# Designing a minibinder against a Nocardia nuclear transport factor 2 family protein

The target is a nuclear transport factor 2 family protein from Nocardia.

Target sequence: MFDRTIATRALTVCALAALLTGTAACGGSDKESGGTPSSTRAPSVTEAVSSTYQRFFNGSTTADQKIALLENGQAFAATIKAQAGSAMAKSTTATVSNVASSGTDHADVTFTILFDGKPALAGQSGTAVRTDGAWKVTAATFCALLTLEGNPPPVCATPAPTPTS

Starting binder sequence: QSFIDLFYEFKDRFRELMRRNEGRSPEEIFEELRREMRKYFGEGDISFFRLVMRANYLLYRRRRRRRAHQ

Folding the sequences together gives this model.
Amino acid sequence: MFDRTIATRALTVCALAALLTGTAACGGSDKESGGTPSSTRAPSVTEAVSSTYQRFFNGSTTADQKIALLENGQAFAATIKAQAGSAMAKSTTATVSNVASSGTDHADVTFTILFDGKPALAGQSGTAVRTDGAWKVTAATFCALLTLEGNPPPVCATPAPTPTS
Amino acid sequence: QSFIDLFYEFKDRFRELMRRNEGRSPEEIFEELRREMRKYFGEGDISFFRLVMRANYLLYRRRRRRRAHQ
């Protein structure tokens, strides 16, 4: 059944994925002639939190970088490293559709996980916390996803449980 | 990417089995598909499949509850 439909589609999907990475990465066409400083300000909470989520859930981000982007990330190191070998994890990206500050160091996040550019987990709820001057995905957010996966690490037994719908 | 397409074929099969067999739990359907998925995927990819199916099932249940309580 599945074996019969595989051969033709693989090549097409690969080509599309390559094009997406090449075009979406660069927003500015003028690289160097912008010598006029606009009013430059520190990134907003929205910008910083969105960047953290996009980096953490990106398959190109190394395991060590993901550990640094996660609250209490060393406690998840084995889990993150095990996931890095997965073909699906390598094809993962994320978009953020909403960030709402809930204090100086906390934010609520709405995000979507994509595999090879196709939405897989739409409209997921998460949180972010600022620690040591950097915004991080909360341990609670990652634990909620790992619980859905069905094998949460022992560190997840301590946080409050994720609501079941 | 042939294994990505295959992953989404299993996703569609999961949704179809849920639709046809509304009395079966998502865990029961997942375990049926997992045995077949092991022919093509490593356990890490199967774990991601479980995550995706459970998250989508929770969204499906919210929509169904809304219809039933109309």
């Amino acid at each position: 059944m599945f074996d019969r439909t595989i051969a033709t589609r693989a090549l097409t999907v690969c080509a599309l994925a390559a094009l997406l990475t090449g075009t979406a990465a660069c927003g500015g066409s003028d690289k160097e002639s912008g010598g006029t400083p606009s009013s430059t300000r520190a990134p907003s909470v929205t910008e910083a939190v969105s960047s953290t989520y996009q980096r953490f859930f990106n398959g190109s981000t190394t395991a060590d970088q993901k550990i640094a982007l996660l609250e209490n990330g060393q406690a998840f190191a084995a889990t993150i490293k095990a996931q890095a070998g997965s073909a699906m994890a390598k094809s993962t990206t994320a978009t953020v559709s909403n960030v709402a500050s809930s204090g100086t160091d906390h934010a609520d996040v709405t995000f979507t996980i994509l595999f090879d550019g196709k939405p897989a987990l739409a409209g997921q709820s998460g949180t972010a916390v600022r620690t040591d001057g950097a915004w991080k995905v909360t341990a609670a957010t990652f634990c909620a996803l790992l619980t859905l996966e069905g094998n949460p690490p022992p560190v997840c037994a301590t946080p409050a449980p994720t609501p079941t719908s | 990417q042939s294994f990505i397409d295959l992953f989404y074929e299993f996703k569609d099969r999961f949704r179809e089995l849920m639709r046809r067999n509304e009395g079966r739990s998502p865990e029961e359907i997942f375990e049926e598909l997992r045995r077949e998925m092991r022919k093509y995927f490593g356990e890490g990819d199967i774990s991601f499949f479980r995550l995706v199916m459970r998250a989508n099932y929770l969204l499906y249940r919210r929509r169904r509850r809304r219809r039933a309580h109309q």

However plausible, the structures and binding effects described here are computed predictions, not measurements.

## The hydrophobic surface around target Phe115 and Leu121

The first design carries S2I/L51H. Binder Ser2 lies in a loop with no steady target contact, while Leu51, on helix 3, rests against target Leu121, Leu145 and Glu149. With these mutations, the predicted affinity falls, and the starting sequence remains the running best. No reliable bound arrangement emerges. A polar imidazole probably suits the target's leucines poorly, although S2I may also contribute.

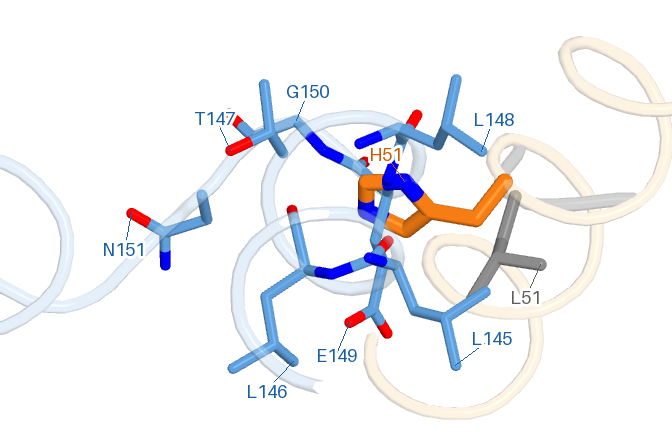
L51H laid onto the earlier pose, with the old side chain in gray, the new one in orange and target residues, including Leu145 and Glu149, in blue. In every panel, a dashed line is a polar contact in that particular model; the text follows the consensus of the predictions, so the two can differ.

Y8F/F48Q changes two aromatic residues. Tyr8, on binder helix 1, touches target Phe115 and Lys118, and Phe48, on helix 3, touches target Met88 and Phe115. After these mutations, the binder is predicted to bind tighter, and it becomes the running best. Its pose shifts: Phe8 also reaches target Pro119 and Ala120, Gln48 makes only light contact, and binder Asp5 forms a salt bridge with target Lys118. Removing the hydroxyl, the ring at position 48 or both may let helix 1 settle more closely.

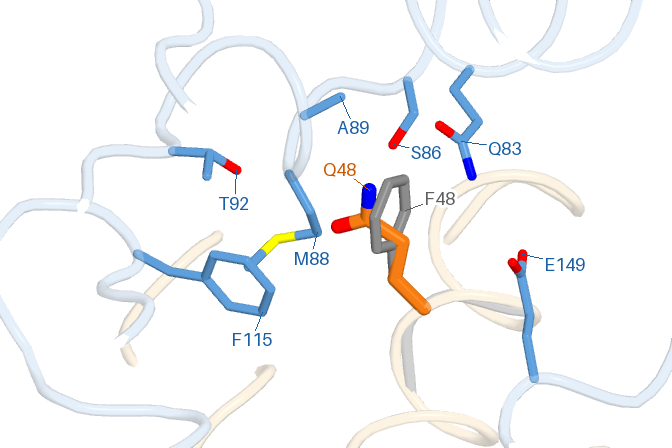
F48Q with target Ser86, Met88, Ala89, Phe115 and Glu149.

In I4W/S47Y, aromatic rings replace binder Ile4, which lies against target Met88, Phe115 and Asp116, and binder Ser47, which meets target Glu149. Introducing the pair is expected to lower binding, and it is set aside. The binder cannot be placed with confidence, perhaps because one or both rings need more room than the surface offers.

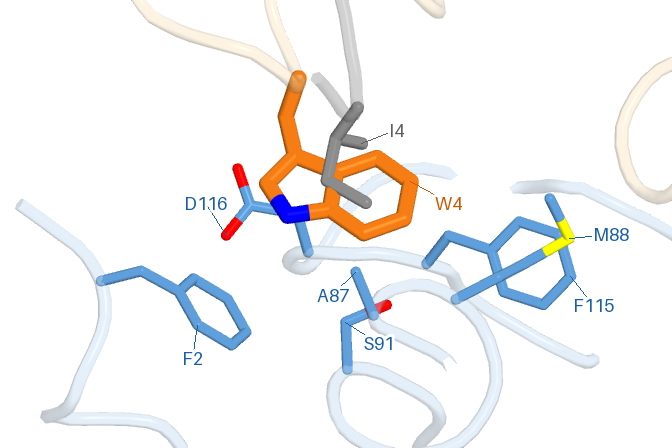
I4W with target Met88, Ser91, Phe115 and Asp116.

F7Y/S47T adds a hydroxyl to binder Phe7, which sits against target Met88 and Phe115, and a methyl to Ser47, beside target Glu149. The predicted result is a large impairment, with no dependable pose. Burying a hydroxyl without a hydrogen-bond partner is costly, which makes Tyr7 a reasonable suspect, though Thr47 cannot be excluded.

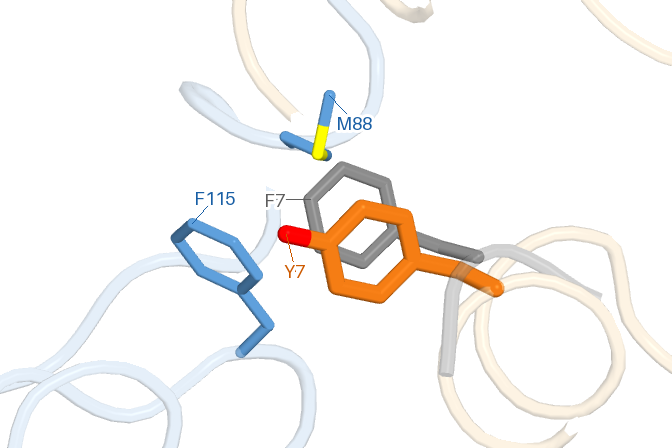
F7Y with target Met88 and Phe115.

## Binder helix 3, from target Ser86 to Leu148

G44L/H69N alters both ends of binder helix 3. Gly44 only grazes target Ser86, and His69 has no steady target contact. The modelled effect on binding is favorable, and both mutations are carried forward. Leu44 now lies against target Gly85 and Ser86, while Asn69 stays out of contact. Leucine offers more packing surface and a higher helix propensity than glycine, which could explain the gain, although it is not tested alone.

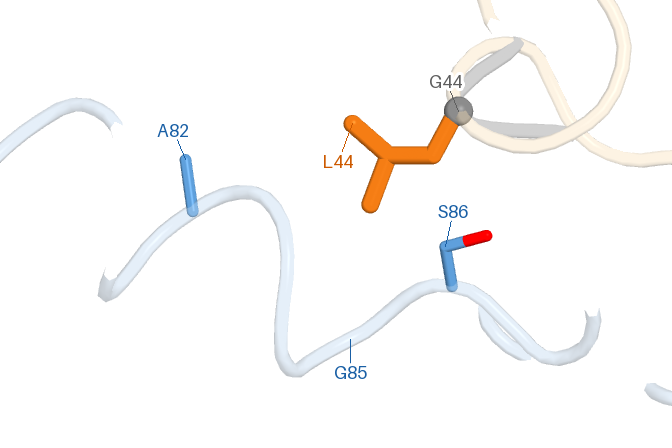
G44L with target Ala82, Gly85 and Ser86, the old binder laid onto the new pose.

Next comes D45E/L58I. Binder Asp45 hydrogen-bonds to target Ser86 and the backbone of Ala87 and Met88, and binder Leu58 brushes target Leu148. Carrying both mutations, the design is predicted to be a stronger binder than the running best, which it replaces. Glu45 keeps the bond to Ala87 and rests on Ala87 and Met88, Ile58 meets Leu148 more fully, and binder Gln48 now bonds to Ser86. Together these changes may outweigh the bonds given up and a lost contact between binder Val52 and target Phe115.

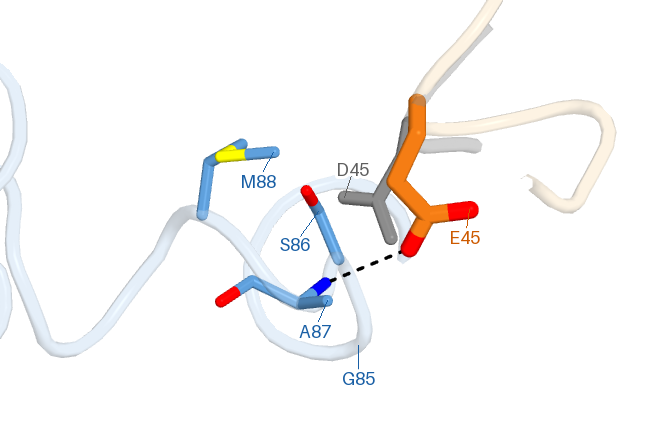
D45E with target Gly85, Ser86, Ala87 and Met88.

I4V/I29L/L44E/R54K spans all three binder helices. Ile4 touches target Met88, Phe115 and Asp116, Ile29 has no steady partner, Leu44 covers target Gly85 and Ser86, and Arg54 lies against target Leu148 and bonds to its backbone. With this set, computed affinity falls sharply, and the running best stands. There is no reliable pose to inspect. Possible causes include reduced packing by valine, a new charge at position 44 and the loss of arginine's guanidinium group.

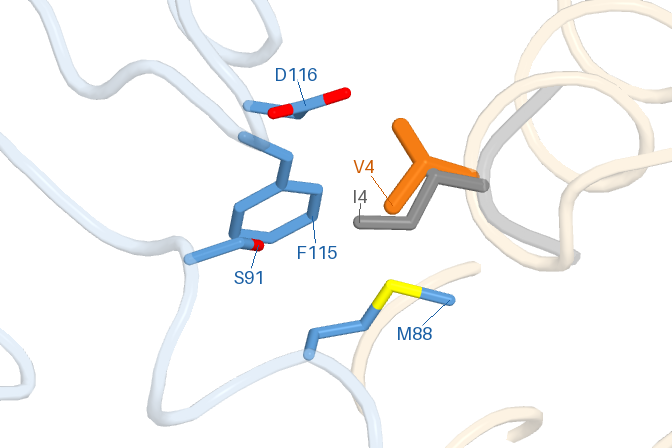
I4V laid onto the earlier pose, with target Met88, Phe115 and Asp116.

The next design is K11R/S47N/L51M/L59Q. Binder Lys11 touches target Ala120, and Ser47 touches target Glu149 and bonds to Asn151. Binder Leu51 sits among target Leu121, Leu145, Leu148 and Glu149, while Leu59 skims target Ala122 and Gln124. After these mutations, the binder is expected to bind tighter, and all four enter the running best.

Met51 keeps the same neighbors, Gln59 bonds to the backbone of target Ala122, and binder Arg54 gains a bond to the backbone of target Thr147. Arg11 and Asn47 make only glancing contacts. The new hydrogen bonds and methionine's flexible fit are plausible contributors, but their effects cannot be separated.

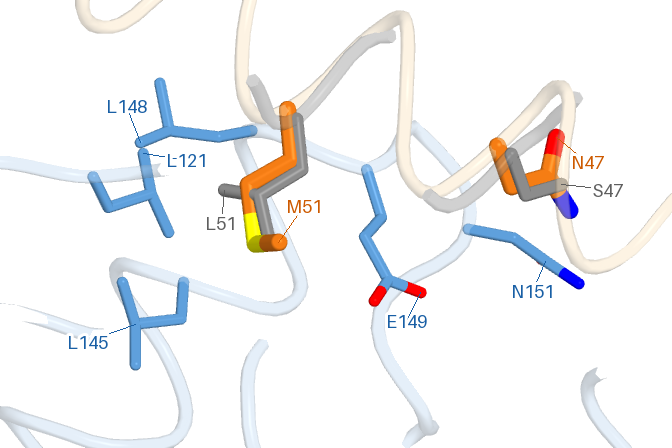
L51M and S47N with target Leu121, Leu145, Leu148, Glu149 and Asn151.

I4A/R54K shortens binder Ile4, now against target Phe115 and Asp116, and replaces Arg54, which bonds to the backbone of target Thr147 and Leu148. Introducing the pair is predicted to lower binding greatly, and it is dropped. Ala4 keeps its neighbors, but Lys54 loses the backbone bonds and scarcely reaches Leu148. Other contacts rearrange, with binder Leu44 leaving target Ser86 for Gln83. Positive charge alone seems unable to replace arginine's hydrogen-bond geometry, though the smaller Ala4 may also cost packing.

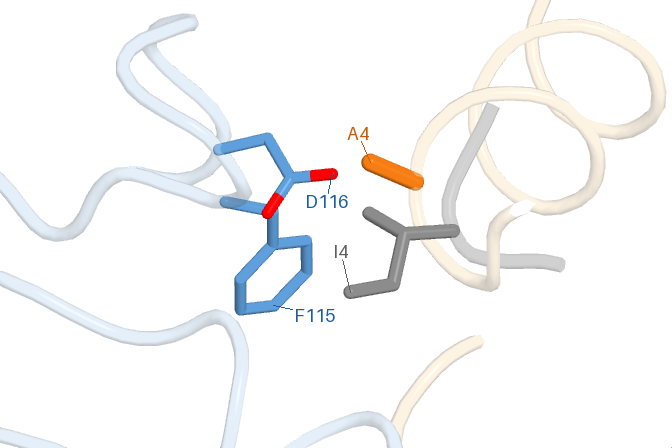
I4A with target Phe115 and Asp116, the old binder laid onto the new pose.

E45S/A55Q shortens one binder side chain and lengthens another. Glu45 bonds to the backbone of target Ala87 and rests on Ala87 and Met88, while Ala55 lightly touches target Leu121, Gln124 and Leu148. The prediction is a probable impairment, so neither mutation is kept. Gln55 fits against both leucines and bonds to Gln124, but Ser45 loses the backbone bond and only skims the target loop. The loss there may exceed whatever Gln55 adds.

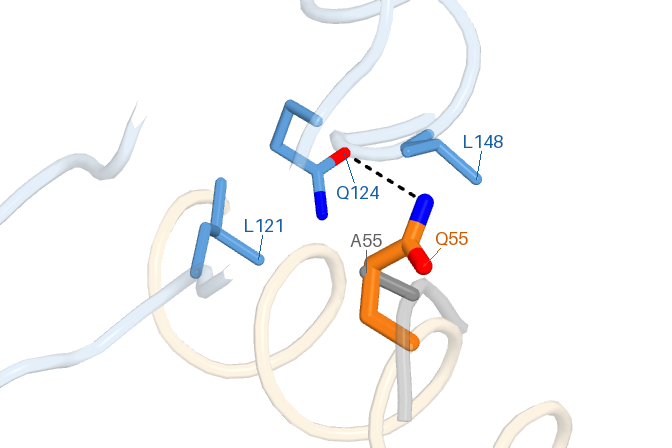
A55Q with target Leu121, Gln124 and Leu148.

## The aromatic pair on binder helix 1 and the start of helix 3

F7Y/F8P/L44S/Q48L changes both contacting helices. Binder Phe7 touches target Met88 and Phe115, and Phe8 spans target Phe115, Lys118, Pro119 and Ala120. Binder Leu44 covers target Gly85 and Ser86, and Gln48 bonds to that serine. The computed effect is strongly unfavorable, and the set is discarded.

The pose shifts. Leu48 reaches Phe115, but Ser44 hardly meets the target, Tyr7 and Pro8 lose steady contact, and binder Ile4 and Asp5 lose their partners. Proline lacks the backbone NH that a helix needs, so distortion of helix 1 is one likely contributor.

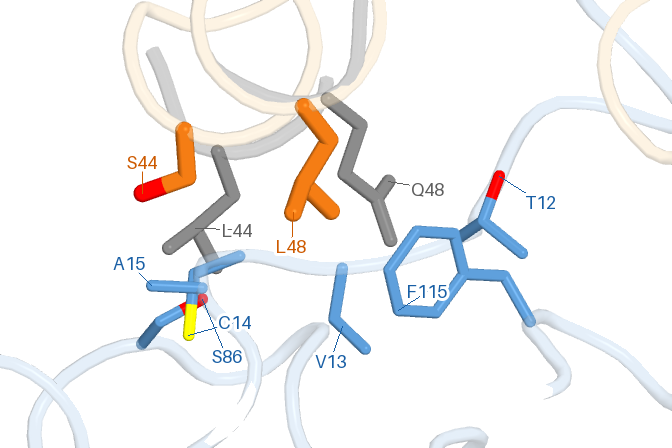
Q48L and L44S with target residues including Ser86 and Phe115, the old binder laid onto the new pose.

F7L/F8I replaces only the two binder rings that meet target Phe115 and its neighbors. Carrying these aliphatic residues, the design is predicted to be a far weaker binder than the running best, which is retained. No trustworthy pose is found. Both replacements are hydrophobic, suggesting that ring size or shape matters at one or both positions.

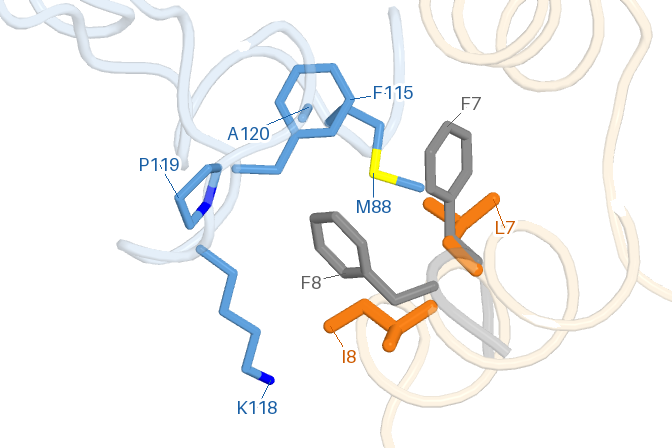
F8I and F7L laid onto the earlier pose, with target Met88, Phe115, Lys118, Pro119 and Ala120.

In F30Q/L44K/N47R/R67A, binder Phe30 and Arg67 have no steady target contact, Leu44 lies on target Gly85 and Ser86, and Asn47 grazes target Glu149. With these mutations, predicted affinity falls steeply, and none is kept. Yet Lys44 bonds to the backbone of target Ala82, Arg47 rests against Glu149, and binder Val52 regains target Phe115. The contacts do not readily explain so large a drop. Losing Leu44's packing may matter, or Gln30 may weaken the binder's own fold.

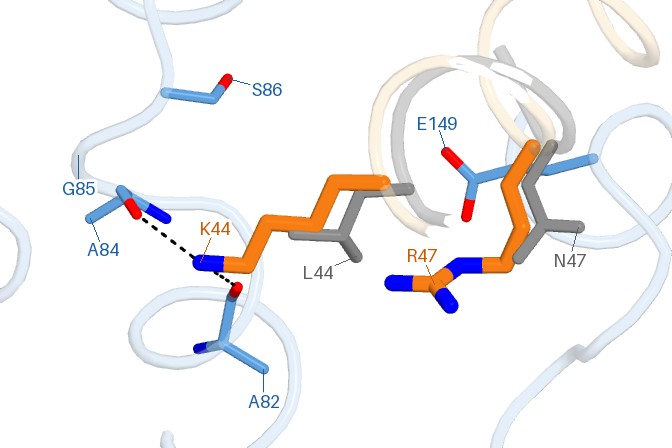
L44K and N47R with target Ala82, Gly85, Ser86 and Glu149.

L44H/M51H puts histidine in place of binder Leu44, at target Gly85 and Ser86, and Met51, among target Leu121, Leu145, Leu148 and Glu149. After these mutations, the binder is expected to bind much more loosely, and the running best is unchanged. Its position on the target is uncertain. His51 also appears in the weaker S2I/L51H design, strengthening the inference that this leucine-lined patch prefers a nonpolar partner.

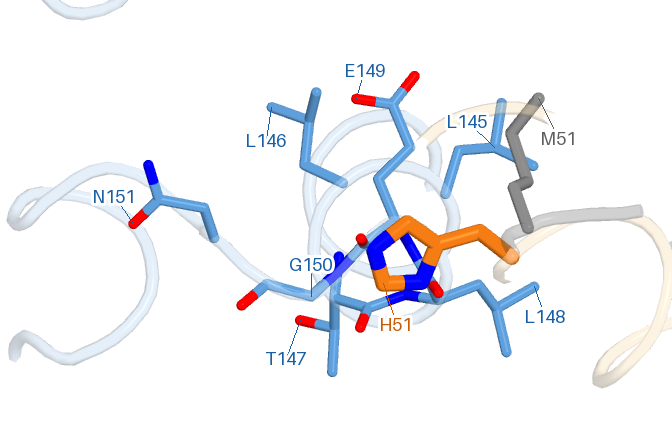
M51H laid onto the earlier pose, with target Leu145, Leu148 and Glu149.

I4A/F8Y/R34L/E45D includes two returns to starting residues. Binder Ile4 touches target Phe115 and Asp116, Phe8 covers target Phe115 and Lys118 through Ala120, Arg34 has no steady partner, and Glu45 bonds to target Ala87. Introducing the set lowers modelled binding greatly, and it is rejected.

Tyr8 gains bonds to the backbone of target Phe115 and Lys118, and Asp45 recovers its original bonds. However, Ala4 loses Phe115, and binder Arg54 loses its bond to target Thr147. New hydrogen bonds must first displace water, so they may repay less than these losses cost.

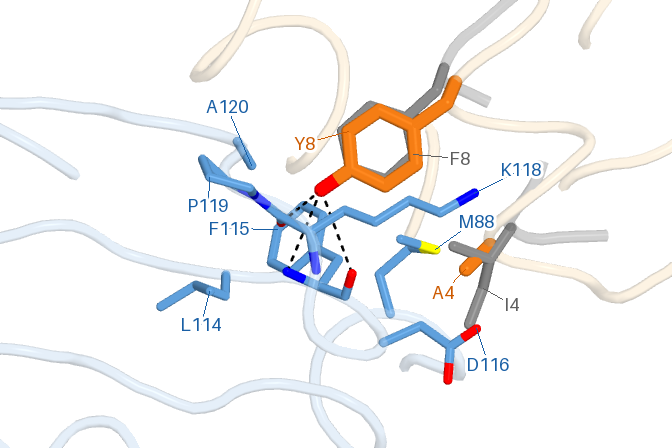
F8Y and I4A with target Phe115, Asp116, Lys118, Pro119 and Ala120.

## The target helix ending at Glu149

R11L/R50Y removes two binder arginines. Arg11 just reaches target Pro119, and Arg50 bonds to the backbone of target Glu149. The computed outcome is a probable impairment, and both arginines stay. Leu11 has no steady contact, Tyr50 touches Glu149 without the bond, and binder Arg54 loses its bond to target Leu148. Exposed carbonyls at a helix's C-terminal end attract positively charged donors, which may be why arginine suits this site.

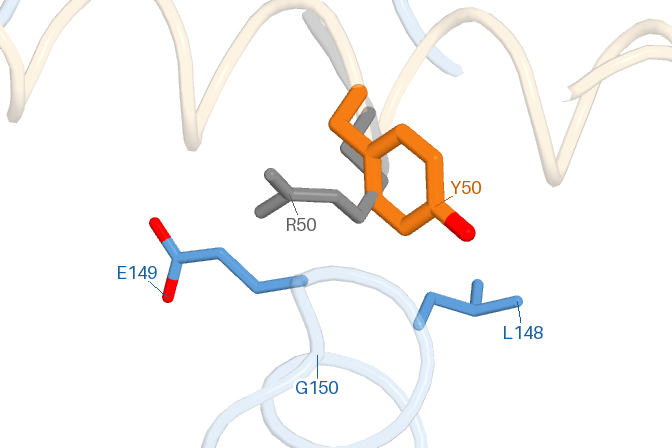
R50Y with target Leu148, Glu149 and Gly150.

D5E/F8M/R50S/M51W alters four contacting binder residues. Asp5 pairs with target Lys118, Phe8 lies along the target's Phe115 and Lys118 through Ala120, Arg50 bonds to target Glu149, and Met51 occupies the target's leucine patch. The predicted effect is highly unfavorable, and the design is set aside. Without a dependable pose, the cause is unresolved. Tryptophan may crowd the patch, and serine is probably too short to replace arginine's bond.

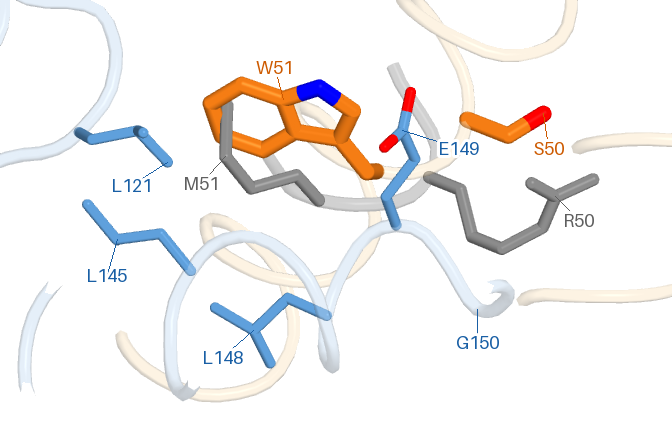
M51W and R50S with target Leu121, Leu145, Leu148 and Glu149.

## The target strands from Phe115 to Gln124

In F7H/F8L/V52I/A55V, binder Phe7 and Phe8 start out covering the target from Met88 and Phe115 across to Ala120. Binder Val52 touches target Ala120 and Leu121, and Ala55 skims target Leu121, Gln124 and Leu148. Carrying these mutations, the design is expected to be a much weaker binder than the running best and does not replace it.

His7 keeps only Met88 and Leu8 only Lys118, while binder Gln59 loses its bond to target Ala122. Ile52 reaches Phe115 and Val55 rests on Leu121, but apparently neither makes up for the lost contacts.

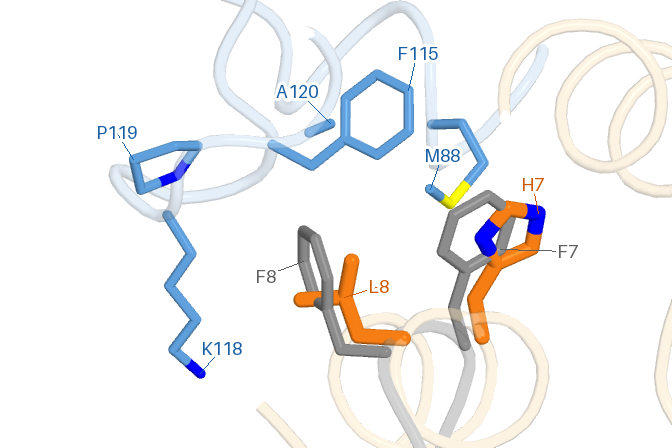
F8L and F7H with target Met88, Phe115, Lys118, Pro119 and Ala120.

F7Y/F8Y/L44M/R54Q adds hydroxyls to both binder rings at target Phe115. It also replaces Leu44, at target Gly85 and Ser86, and Arg54, bonded to target Thr147 and Leu148. With these mutations, computed affinity falls a long way, and none is adopted. No reliable complex emerges. The result fits the earlier losses involving Tyr7 or the removal of Arg54, but isolates neither.

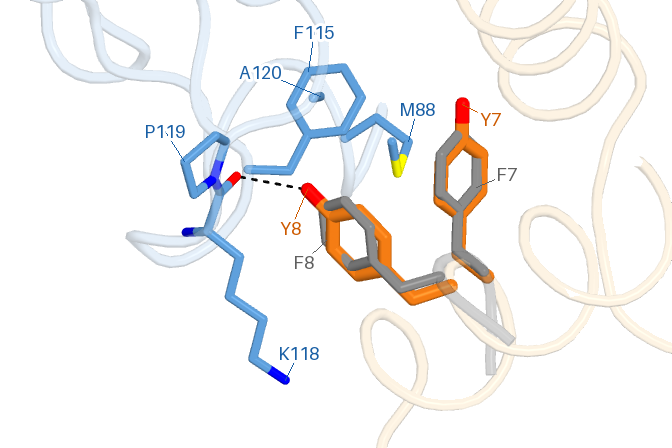
F8Y and F7Y with target Met88, Phe115, Lys118, Pro119 and Ala120.

## The interface as a whole

The best design overall carries Y8F/K11R/G44L/D45E/S47N/F48Q/L51M/L58I/L59Q/H69N. It is predicted to bind far better than the starting design, and its interface is modelled with confidence.

Final binder sequence: QSFIDLFFEFRDRFRELMRRNEGRSPEEIFEELRREMRKYFGELEINQFRMVMRANYIQYRRRRRRRANQ

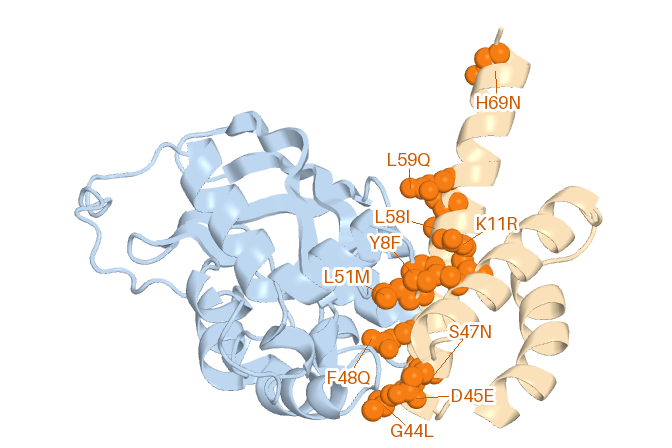
The whole final complex, with the target in pale blue, the binder in pale orange and side chains that differ from the start as orange spheres.

The predictions favor a hydrophobic center. On binder helix 1, this means phenylalanines at positions 7 and 8 and isoleucine at position 4, gathered around target Phe115, with binder Phe3 and the loop residue Phe41 helping to cover target Met88. On helix 3, it means methionine or leucine at position 51 against target Leu121, Leu145 and Leu148, valine at position 52, and leucine at position 44 over target Gly85 and Ser86.

Around this center, the predictions favor polar side chains long enough to reach the target backbone: binder Glu45 to Ala87, Gln59 to Ala122, Arg50 to Glu149, and Arg54 to Thr147 and Leu148. Binder Asp5 pairs with target Lys118, and binder Gln48 bonds to target Ser86.

Predicted binding is poorer in designs that replace either binder Phe7 or Phe8, resize Ile4, replace Leu44, shorten Glu45, put histidine or tryptophan at position 51, or give up Arg50 or Arg54. Because every design combines mutations, these preferences are inferences from patterns and do not establish the effect of any single residue.